Changing a minibinder against a YqgF/RNase H-like protein

The starting design is a helical minibinder of 74 residues that lays its first two helices against a bacterial YqgF/RNase H-like domain-containing protein. All structures and binding outcomes here are computed, not measured.

The target sequence: MNTVPVVLAVDPGSDKIGWAVVGYDLRTYEQGIAFVSEFHRVVRRIIAERRPEVMVMGAGTAGALVLRVLADLQIDLPVRIGDEVGSTAEARRRYFADHPPTGLWRLVPLGLQIPPRPVDDYAAVIIGERYIRTNGLAMAGT

The starting binder: MSRSERDDVLELFALALEAMDDDLDRAIAFLERQIARGLSTPFARYLIRLFRNGKREAVRRLIEDFREKRRRRQ

Predicted starting complex, target first:
């Protein structure tokens, strides 16, 4: 790890888990969606390749599935609860910022459009950014 | 600001307890590891002290009261 520290942000669901690697520079280095059954592979890879300092996880009962993965793999990664209030609406806006409507859809207000895929990865990005904004100044003096 | 530090600790512990099939010893060990990795708040230490002093039912009641309060807010 020879650059900016990163966090692994997680938006847990019962079927799919959104995840993102977000740096203290507020850049997203990687993001994705994994089925719960495949999440253990994502976690091992991210720890090995990105060496996150902490996992920031959204609250909710699906979070227990994520913690079970960490326990089963005996992963000693610190875990914190993240702020997910309004993250779904913000995730939709972020999706359309990266994937602007095309053709006739440009004439339709974004509030009336639904992303063509799940945006759990964008929700994870938002959770990570919020954590860093709240805690980043305290950690900047490493 | 909208979430209290106490609520975050309780949420994490409640999720850990669920993840570990209500095994209080495993959930407490998880919380101890979090304290060692920087989650050393007065409330987190208080929960550990209750458990170490044999107050297992008090620890369970705190978590269950939190779970009930959370359900009522939903």
């Amino acid at each position: 790890m020879n650059t900016v520290p990163v966090v692994l942000a997680v938006d847990p669901g019962s079927d799919k888990i959104g995840w993102a690697v977000v740096g203290y520079d507020l850049r997203t280095y990687e993001q994705g969606i994994a089925f719960v059954s495949e999440f253990h592979r994502v976690v091992r890879r991210i720890i090995a390749e990105r060496r996150p300092e902490v996992m920031v996880m959204g609250a909710g009962t699906a979070g227990a599935l994520v913690l079970r993965v960490l326990a089963d793999l005996q992963i000693d990664l610190p875990v914190r609860i993240g702020d997910e209030v309004g993250s779904t609406a913000e995730a939709r806006r972020r999706y359309f910022a990266d994937h602007p409507p095309t053709g006739l859809w440009r004439l339709v207000p974004l509030g009336l459009q639904i992303p063509p895929r799940p945006v759990d990865d964008y929700a994870a990005v938002i959770i990570g950014e919020r954590y860093i904004r709240t805690n980043g100044l305290a950690m900047a003096g490493t | 600001m909208s979430r209290s530090e106490r609520d975050d600790v309780l949420e994490l512990f409640a999720l850990a307890l669920e993840a570990m099939d209500d095994d209080l010893d495993r959930a407490i060990a998880f919380l101890e590891r979090q304290i060692a990795r920087g989650l050393s708040t007065p409330f987190a230490r208080y929960l550990i002290r209750l458990f170490r002093n044999g107050k297992r039912e008090a620890v369970r009641r705190l978590i269950e009261d939190f779970r009930e309060k959370r359900r009522r807010r939903q």

On the binder's first helix, Asp8, Glu11 and Leu12 gather around target Ile81, while Leu15, Glu18 and Ala19 follow the target helix carrying Thr61, Ala64, Leu67 and Arg68. Just beyond, binder Asp21 forms a salt bridge with that arginine. From the second helix and the following loop, binder Phe30, Gln34, Arg37 and Leu39 meet the target stretch from Asp76 to Arg80. Each variant is made from the best design so far, called the template, and compared with it.

Does a variant with E11W, L15A, D21E and F30N at least match the template? No, it is predicted to fall far short. It has no reliable docked structure, so its contacts are unknown. Shrinking binder Leu15 and making Phe30 polar could strip away nonpolar contact with the target helix and Val79, but no single change can be blamed.

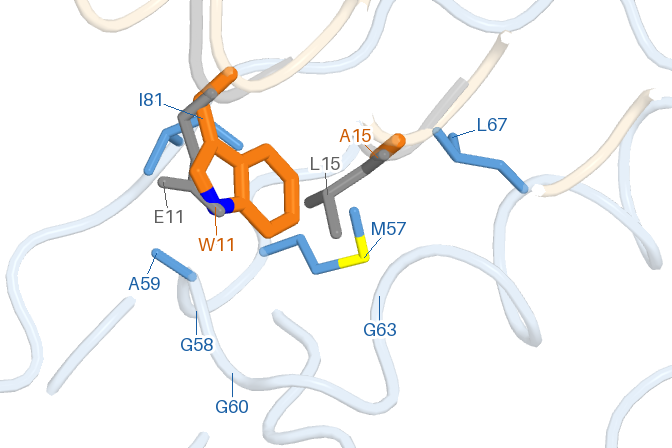
E11W and L15A near target Ala59, Gly63 and Ile81, with old side chains gray, new ones orange and target residues blue. Throughout, dashed lines are the polar contacts of just the one model drawn; some don't hold up in repeat predictions, and the text doesn't count them.

Does the E11L variant hold the target as well as before? Yes, it is predicted to hold better, and it becomes the template. Like the glutamate, binder Leu11 rests on target Ala59 and Ile81, but it brings no charge to these nonpolar neighbours, which probably explains the gain. Binder Arg70 also picks up a hydrogen bond to the backbone of target Ala59.

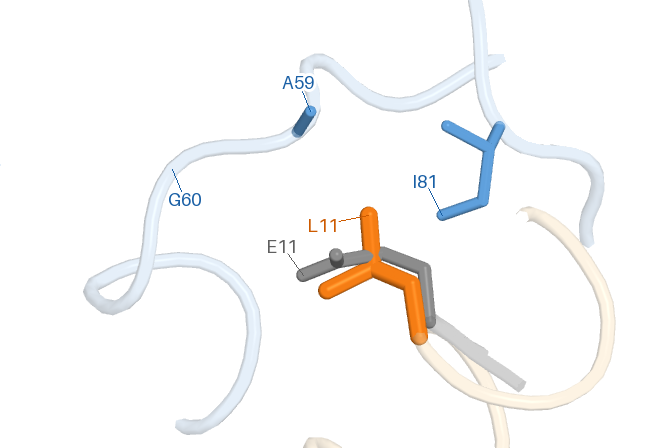
E11L beside target Ala59, Gly60 and Ile81.

Do L11P, M20N and F30Y make the binder stick better? No, predicted binding is far worse. Binder Pro11 keeps target Ile81 but loses Ala59, Tyr30 keeps target Leu67 but loses Val79, and Asn20 gives up a faint touch on target Ala71. Proline also tends to disrupt helices, so several causes are plausible.

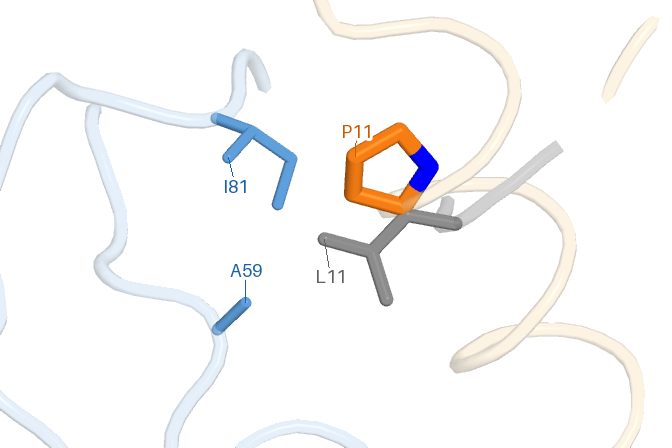
L11P beside target Ala59 and Ile81.

Is A19N a better, worse or equivalent binder? A far worse one, by prediction. The binder's asparagine still meets target Leu67 and Arg68 but leaves Ala64. The salt bridge from binder Asp21 disappears, as does the contact of binder Phe30 with target Val79. A larger, polar side chain probably fits poorly this close to the target helix.

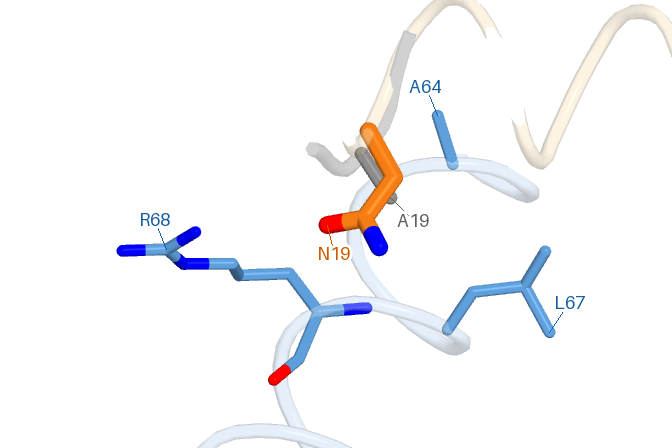
A19N beside target Ala64, Leu67 and Arg68.

Do S4R, A14S and L15R damage the interface? No, they are expected to benefit binding, and this variant becomes the template. Binder Leu15 lay against target Thr61, whereas Arg15 runs along Gly63 and Ala64 and hydrogen bonds to the backbone of Ala59. Arginine suits such a site, with a long stem for packing and a tip that donates to backbone carbonyls. Binder Arg4 only grazes target Gly82 and Asp83, and Ser14 makes no lasting contact. Arg15 is thus the likeliest contributor, though it is not tested alone.

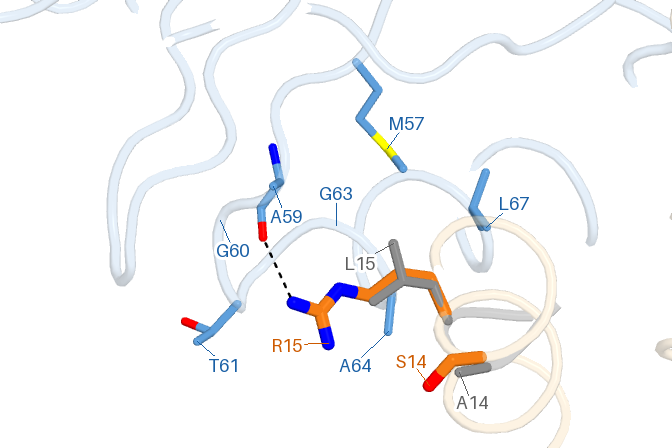
L15R and A14S near target Ala59, Thr61, Gly63 and Ala64.

Does a variant with A16V, E18M, Q34N and G38K measure up to the template? No, it is predicted to fall well below, and the model cannot place it with confidence. In the template, binder Gln34 hydrogen bonds to target Arg80 and the backbone of Val79, which a shorter asparagine might not reach. The other changes also border the target, at Leu67, Ala64 and Arg80, so the cause stays open.

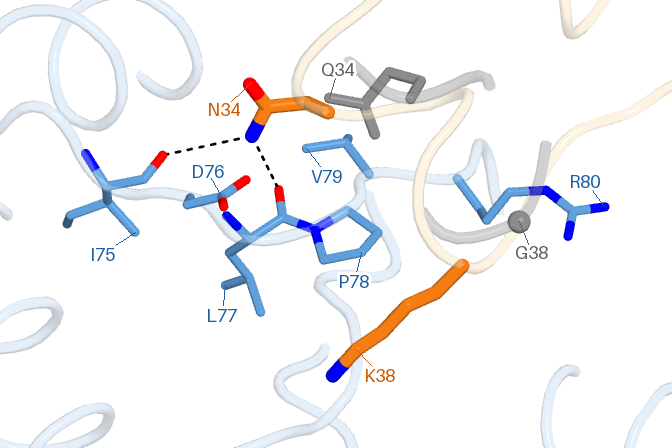
Q34N and G38K near target Pro78, Val79 and Arg80.

With L11F, M20E, F30N and R37K, does the binder keep its grip? No, the predicted hold is far weaker, with no dependable binding arrangement. Lysine keeps the charge of binder Arg37 but lacks the broad tip that can engage both side chain and backbone of target Asp76. Losing the Phe30 ring or crowding binder position 11 could matter as much.

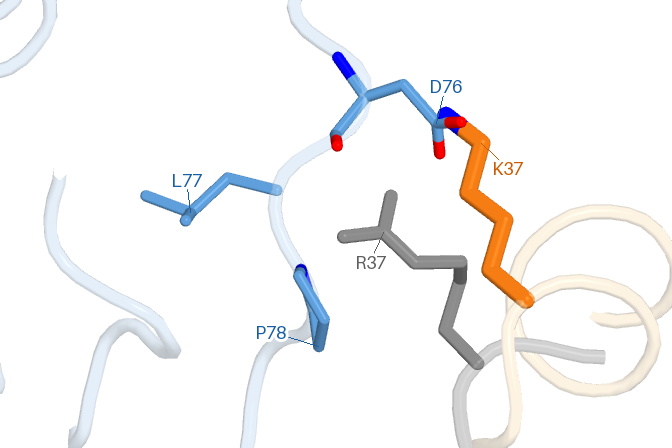
R37K beside target Asp76, Leu77 and Pro78, with the variant laid onto the earlier design's pose.

Does L12R improve binding? No, it makes predicted binding far worse and leaves the docking uncertain. Binder Leu12 sits on target Val79 and Ile81. This change stands alone, and the likely lesson is that the nonpolar patch cannot accommodate a long, charged side chain.

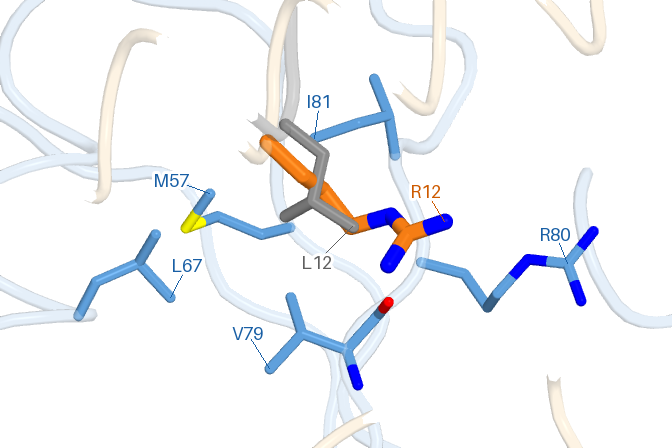
L12R near target Leu67, Val79 and Ile81.

How does a variant with D8E, L11W, E18W and Q34V compare? It is computed to be far worse, and no trustworthy complex emerges. Valine cannot make the side-chain hydrogen bonds of binder Gln34, and the tryptophans may be too bulky beside target Ala59, Ile81 and Ala64. These effects cannot be separated.

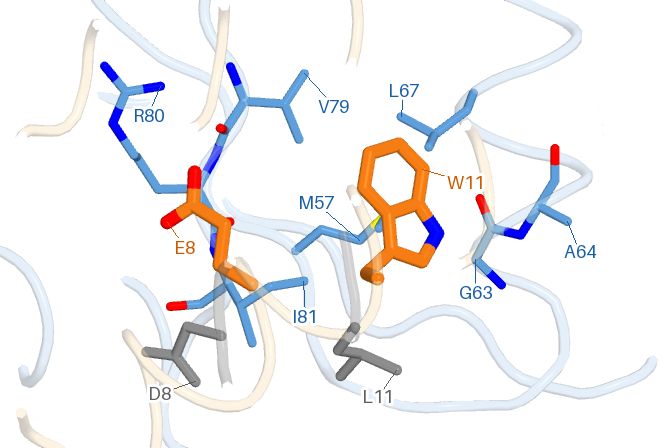
L11W and D8E near target Met57, Val79 and Ile81, with the variant laid onto the earlier design's pose.

Do R4S, Q34R, A58E and K69Y harm the interface? Yes, binding is predicted to suffer. Binder Arg34 trades the glutamine's bond to target Arg80 for a salt bridge with Asp76 and a bond to the backbone of Ile75. Meanwhile, binder Arg37 loses its own salt bridge to Asp76, and Phe30 leaves target Val79. The new arginine may be displacing useful contacts, although the other changes, none in steady touch with the target, could contribute.

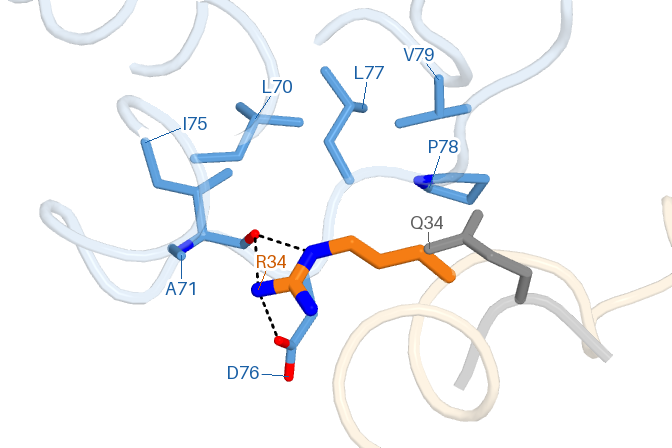
Q34R near target Ile75, Asp76, Leu77 and Val79.

Is a variant with D8N, F30E, R37Q and R70Q at least as good as the template? No, the prediction puts it far behind. Binder Glu30 abandons target Leu67 and Val79, as might be expected of a charge facing nonpolar residues. Binder Gln37 still hydrogen bonds to target Asp76 but cannot form a salt bridge, though binder Arg33 supplies one. Binder Asn8 stays on target Ile81, and Gln70 loses only a marginal contact. The missing ring is a strong suspect, but is not isolated.

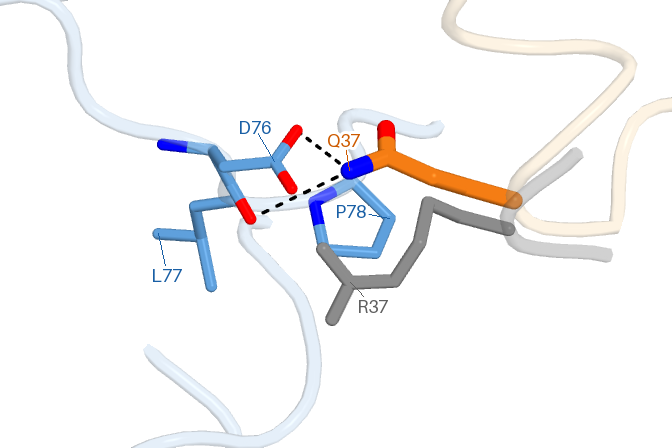
R37Q beside target Asp76, Leu77 and Pro78.

Does the binder hold on as well with A19G, D21G and K69W? No, it is predicted to hold far less well. Binder Gly19 merely brushes target Ala64 and Arg68, Gly21 has no salt bridge, and Trp69 makes no lasting target contact. Farther away, binder Phe30 loses target Val79, and Gln34 and Arg37 lose their bonds to target Arg80. The disturbance extends beyond the changed sites, and its source is unclear.

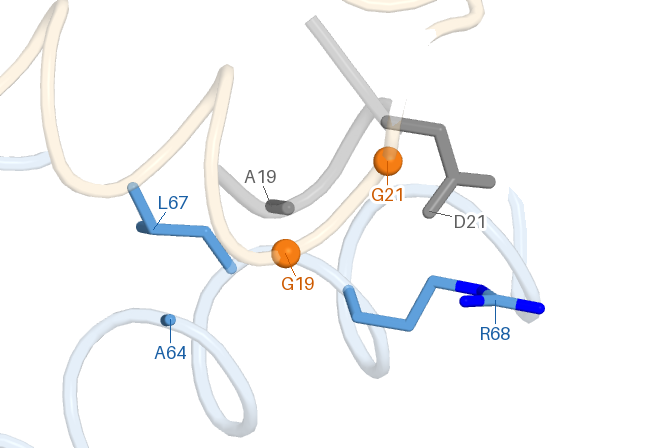
A19G and D21G near target Ala64, Leu67 and Arg68.

Does D8N alone make the binder stick better? No, predicted binding stays roughly where it was, so the template keeps Asp8. The similarly sized asparagine lies against target Ile81 just as the aspartate does, suggesting that charge matters little here.

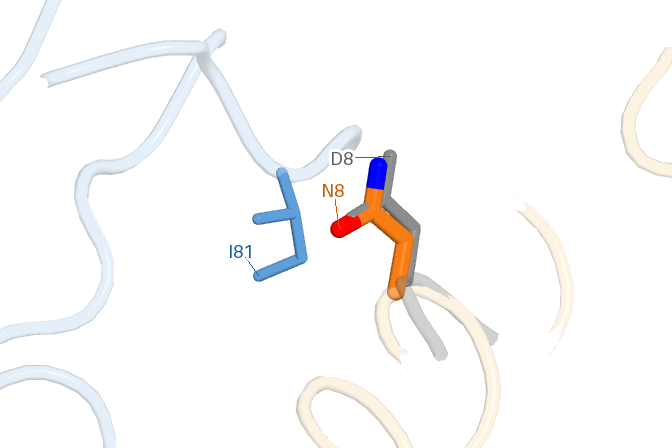
D8N beside target Ile81.

Is D21G alone better, worse or equivalent? About equivalent, in the model, and it is not adopted. The salt bridge from this binder loop to target Arg68 vanishes at little cost, perhaps because water competes well for such charges. This change by itself therefore does not explain the earlier setback with A19G and K69W.

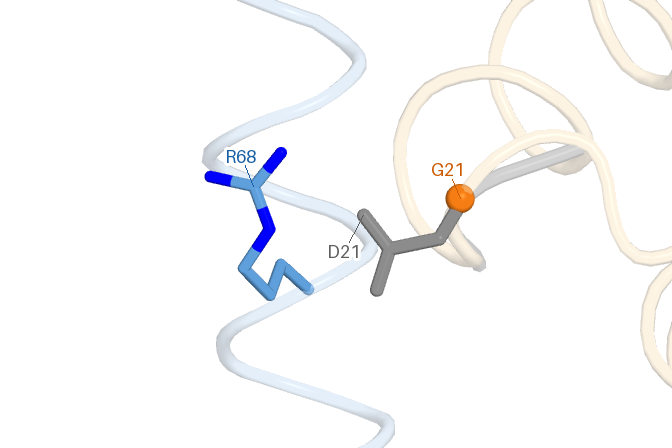
D21G beside target Arg68.

Does L39I damage the interface? Yes, predicted binding is worse. Binder Leu39 touches target Arg80, and isoleucine extends that contact to Pro78 and Val79. Yet binder Gln34 and Arg37 both lose their hydrogen bonds to Arg80. Branching nearer the backbone may shift the local fit, and the added packing apparently does not repay the loss.

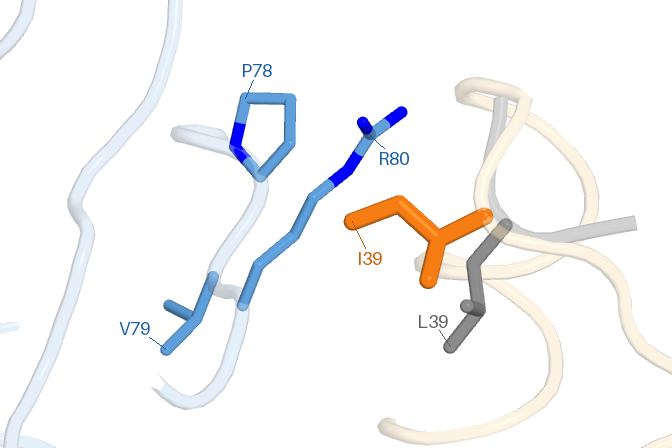
L39I beside target Pro78, Val79 and Arg80.

Does a variant with A19V, D21Q and R37I reach the template's level? No, it is predicted to fall far short. Binder Val19 keeps alanine's neighbours but loses the backbone hydrogen bond to target Arg68, and Gln21 drops a salt bridge that already looks dispensable. Binder Ile37 lies on target Asp76, Leu77 and Pro78 with none of arginine's polar bonds. Extra bulk at 19 and lost bonding at 37 are both plausible causes.

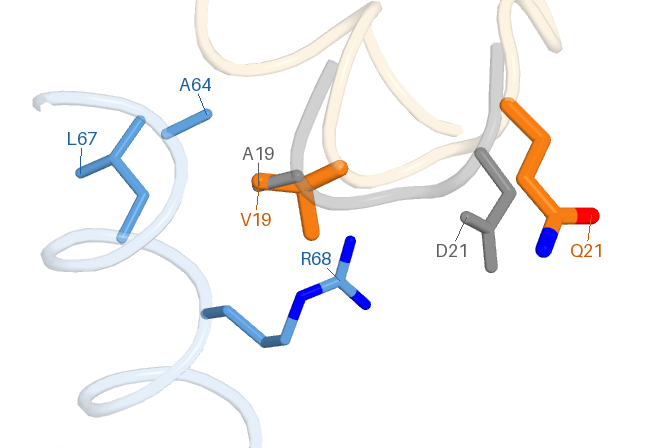
A19V and D21Q near target Ala64, Leu67 and Arg68.

Does a variant with A19G, S40N, T41S and F43Y hold the target as well as before? Yes, it is predicted to hold better, and it becomes the template. Binder Gly19 gives up alanine's packing but keeps the backbone bond to target Arg68, while the other changed residues have no lasting target contact. Binder Arg15 now reaches target Met57, and binder Arg33 pairs with target Asp76. These gains may help, but the contacts do not reveal which change produces them.

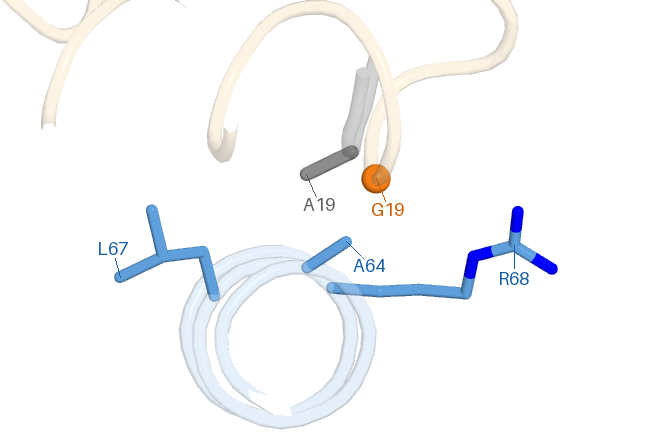
A19G beside target Ala64, Leu67 and Arg68.

Does restoring alanine with G19A improve binding? No, predicted binding is about the same, and Gly19 stays. The binder's methyl group regains target Ala64, Leu67 and Arg68, while binder Arg15 loses target Met57. Either small residue seems to serve, so the preceding gain probably owes more to the changes at binder positions 40, 41 and 43.

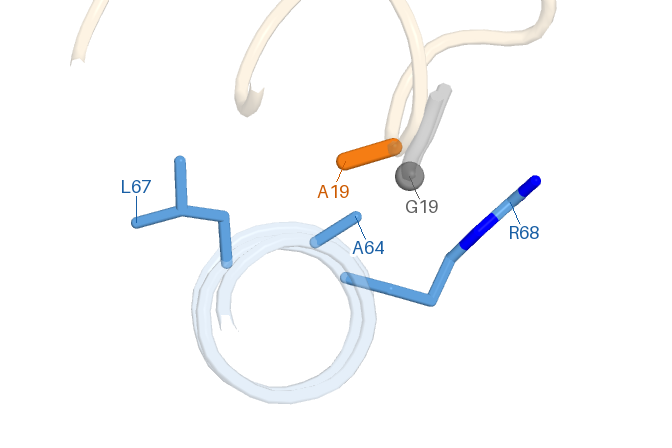
G19A beside target Ala64, Leu67 and Arg68.

Is G38Q a better, worse or equivalent binder? It is predicted to be far worse. Binder Gly38, in the loop after the second helix, only skims target Arg80. Glutamine adds contact with target Pro78, but binder Gln34 loses its bond to Arg80, Phe30 leaves target Val79, and Arg15 leaves target Met57. The turn may need a backbone shape that glycine adopts most easily.

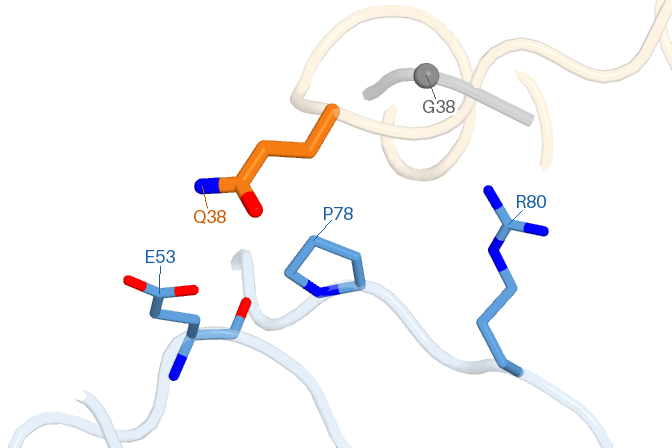
G38Q near target Glu53, Pro78 and Arg80.

The best design overall carries S4R, E11L, A14S, L15R, A19G, S40N, T41S and F43Y. It has a confidently modelled interface and is predicted to bind far better than the start.

Its sequence: MSRRERDDVLLLFSRALEGMDDDLDRAIAFLERQIARGLNSPYARYLIRLFRNGKREAVRRLIEDFREKRRRRQ

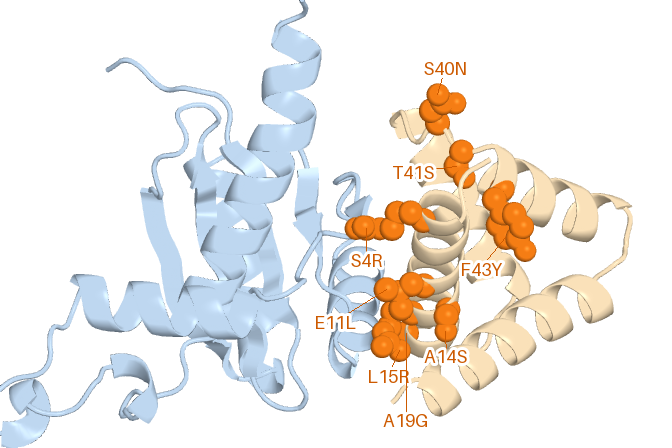
The whole final complex, with the target pale blue, the binder pale orange and side chains that differ from the start as orange spheres.

For this target, the predictions favor nonpolar cover over Ala59, Leu67, Val79 and Ile81, supplied by binder Leu11, Leu12 and Phe30. Leucine outdoes glutamate at 11, arginine is poorly tolerated at 12, and every variant replacing Phe30 fares badly, though always alongside other changes. Around that patch, the predictions favor long polar side chains that reach the target's backbone: binder Arg15 at target Ala59 and Gly60, Gln34 at Val79 and Arg80, and Arg37 at Asp76, whose charge also pairs with binder Arg33.

They also favor glycine or alanine at binder position 19, glycine at 38 and leucine at 39, while the charges at 8 and 21 appear individually optional. The changes to avoid are those that crowd position 19, bury a charge in the nonpolar patch, or add contact at the expense of the binder's hold on target Val79 and Arg80.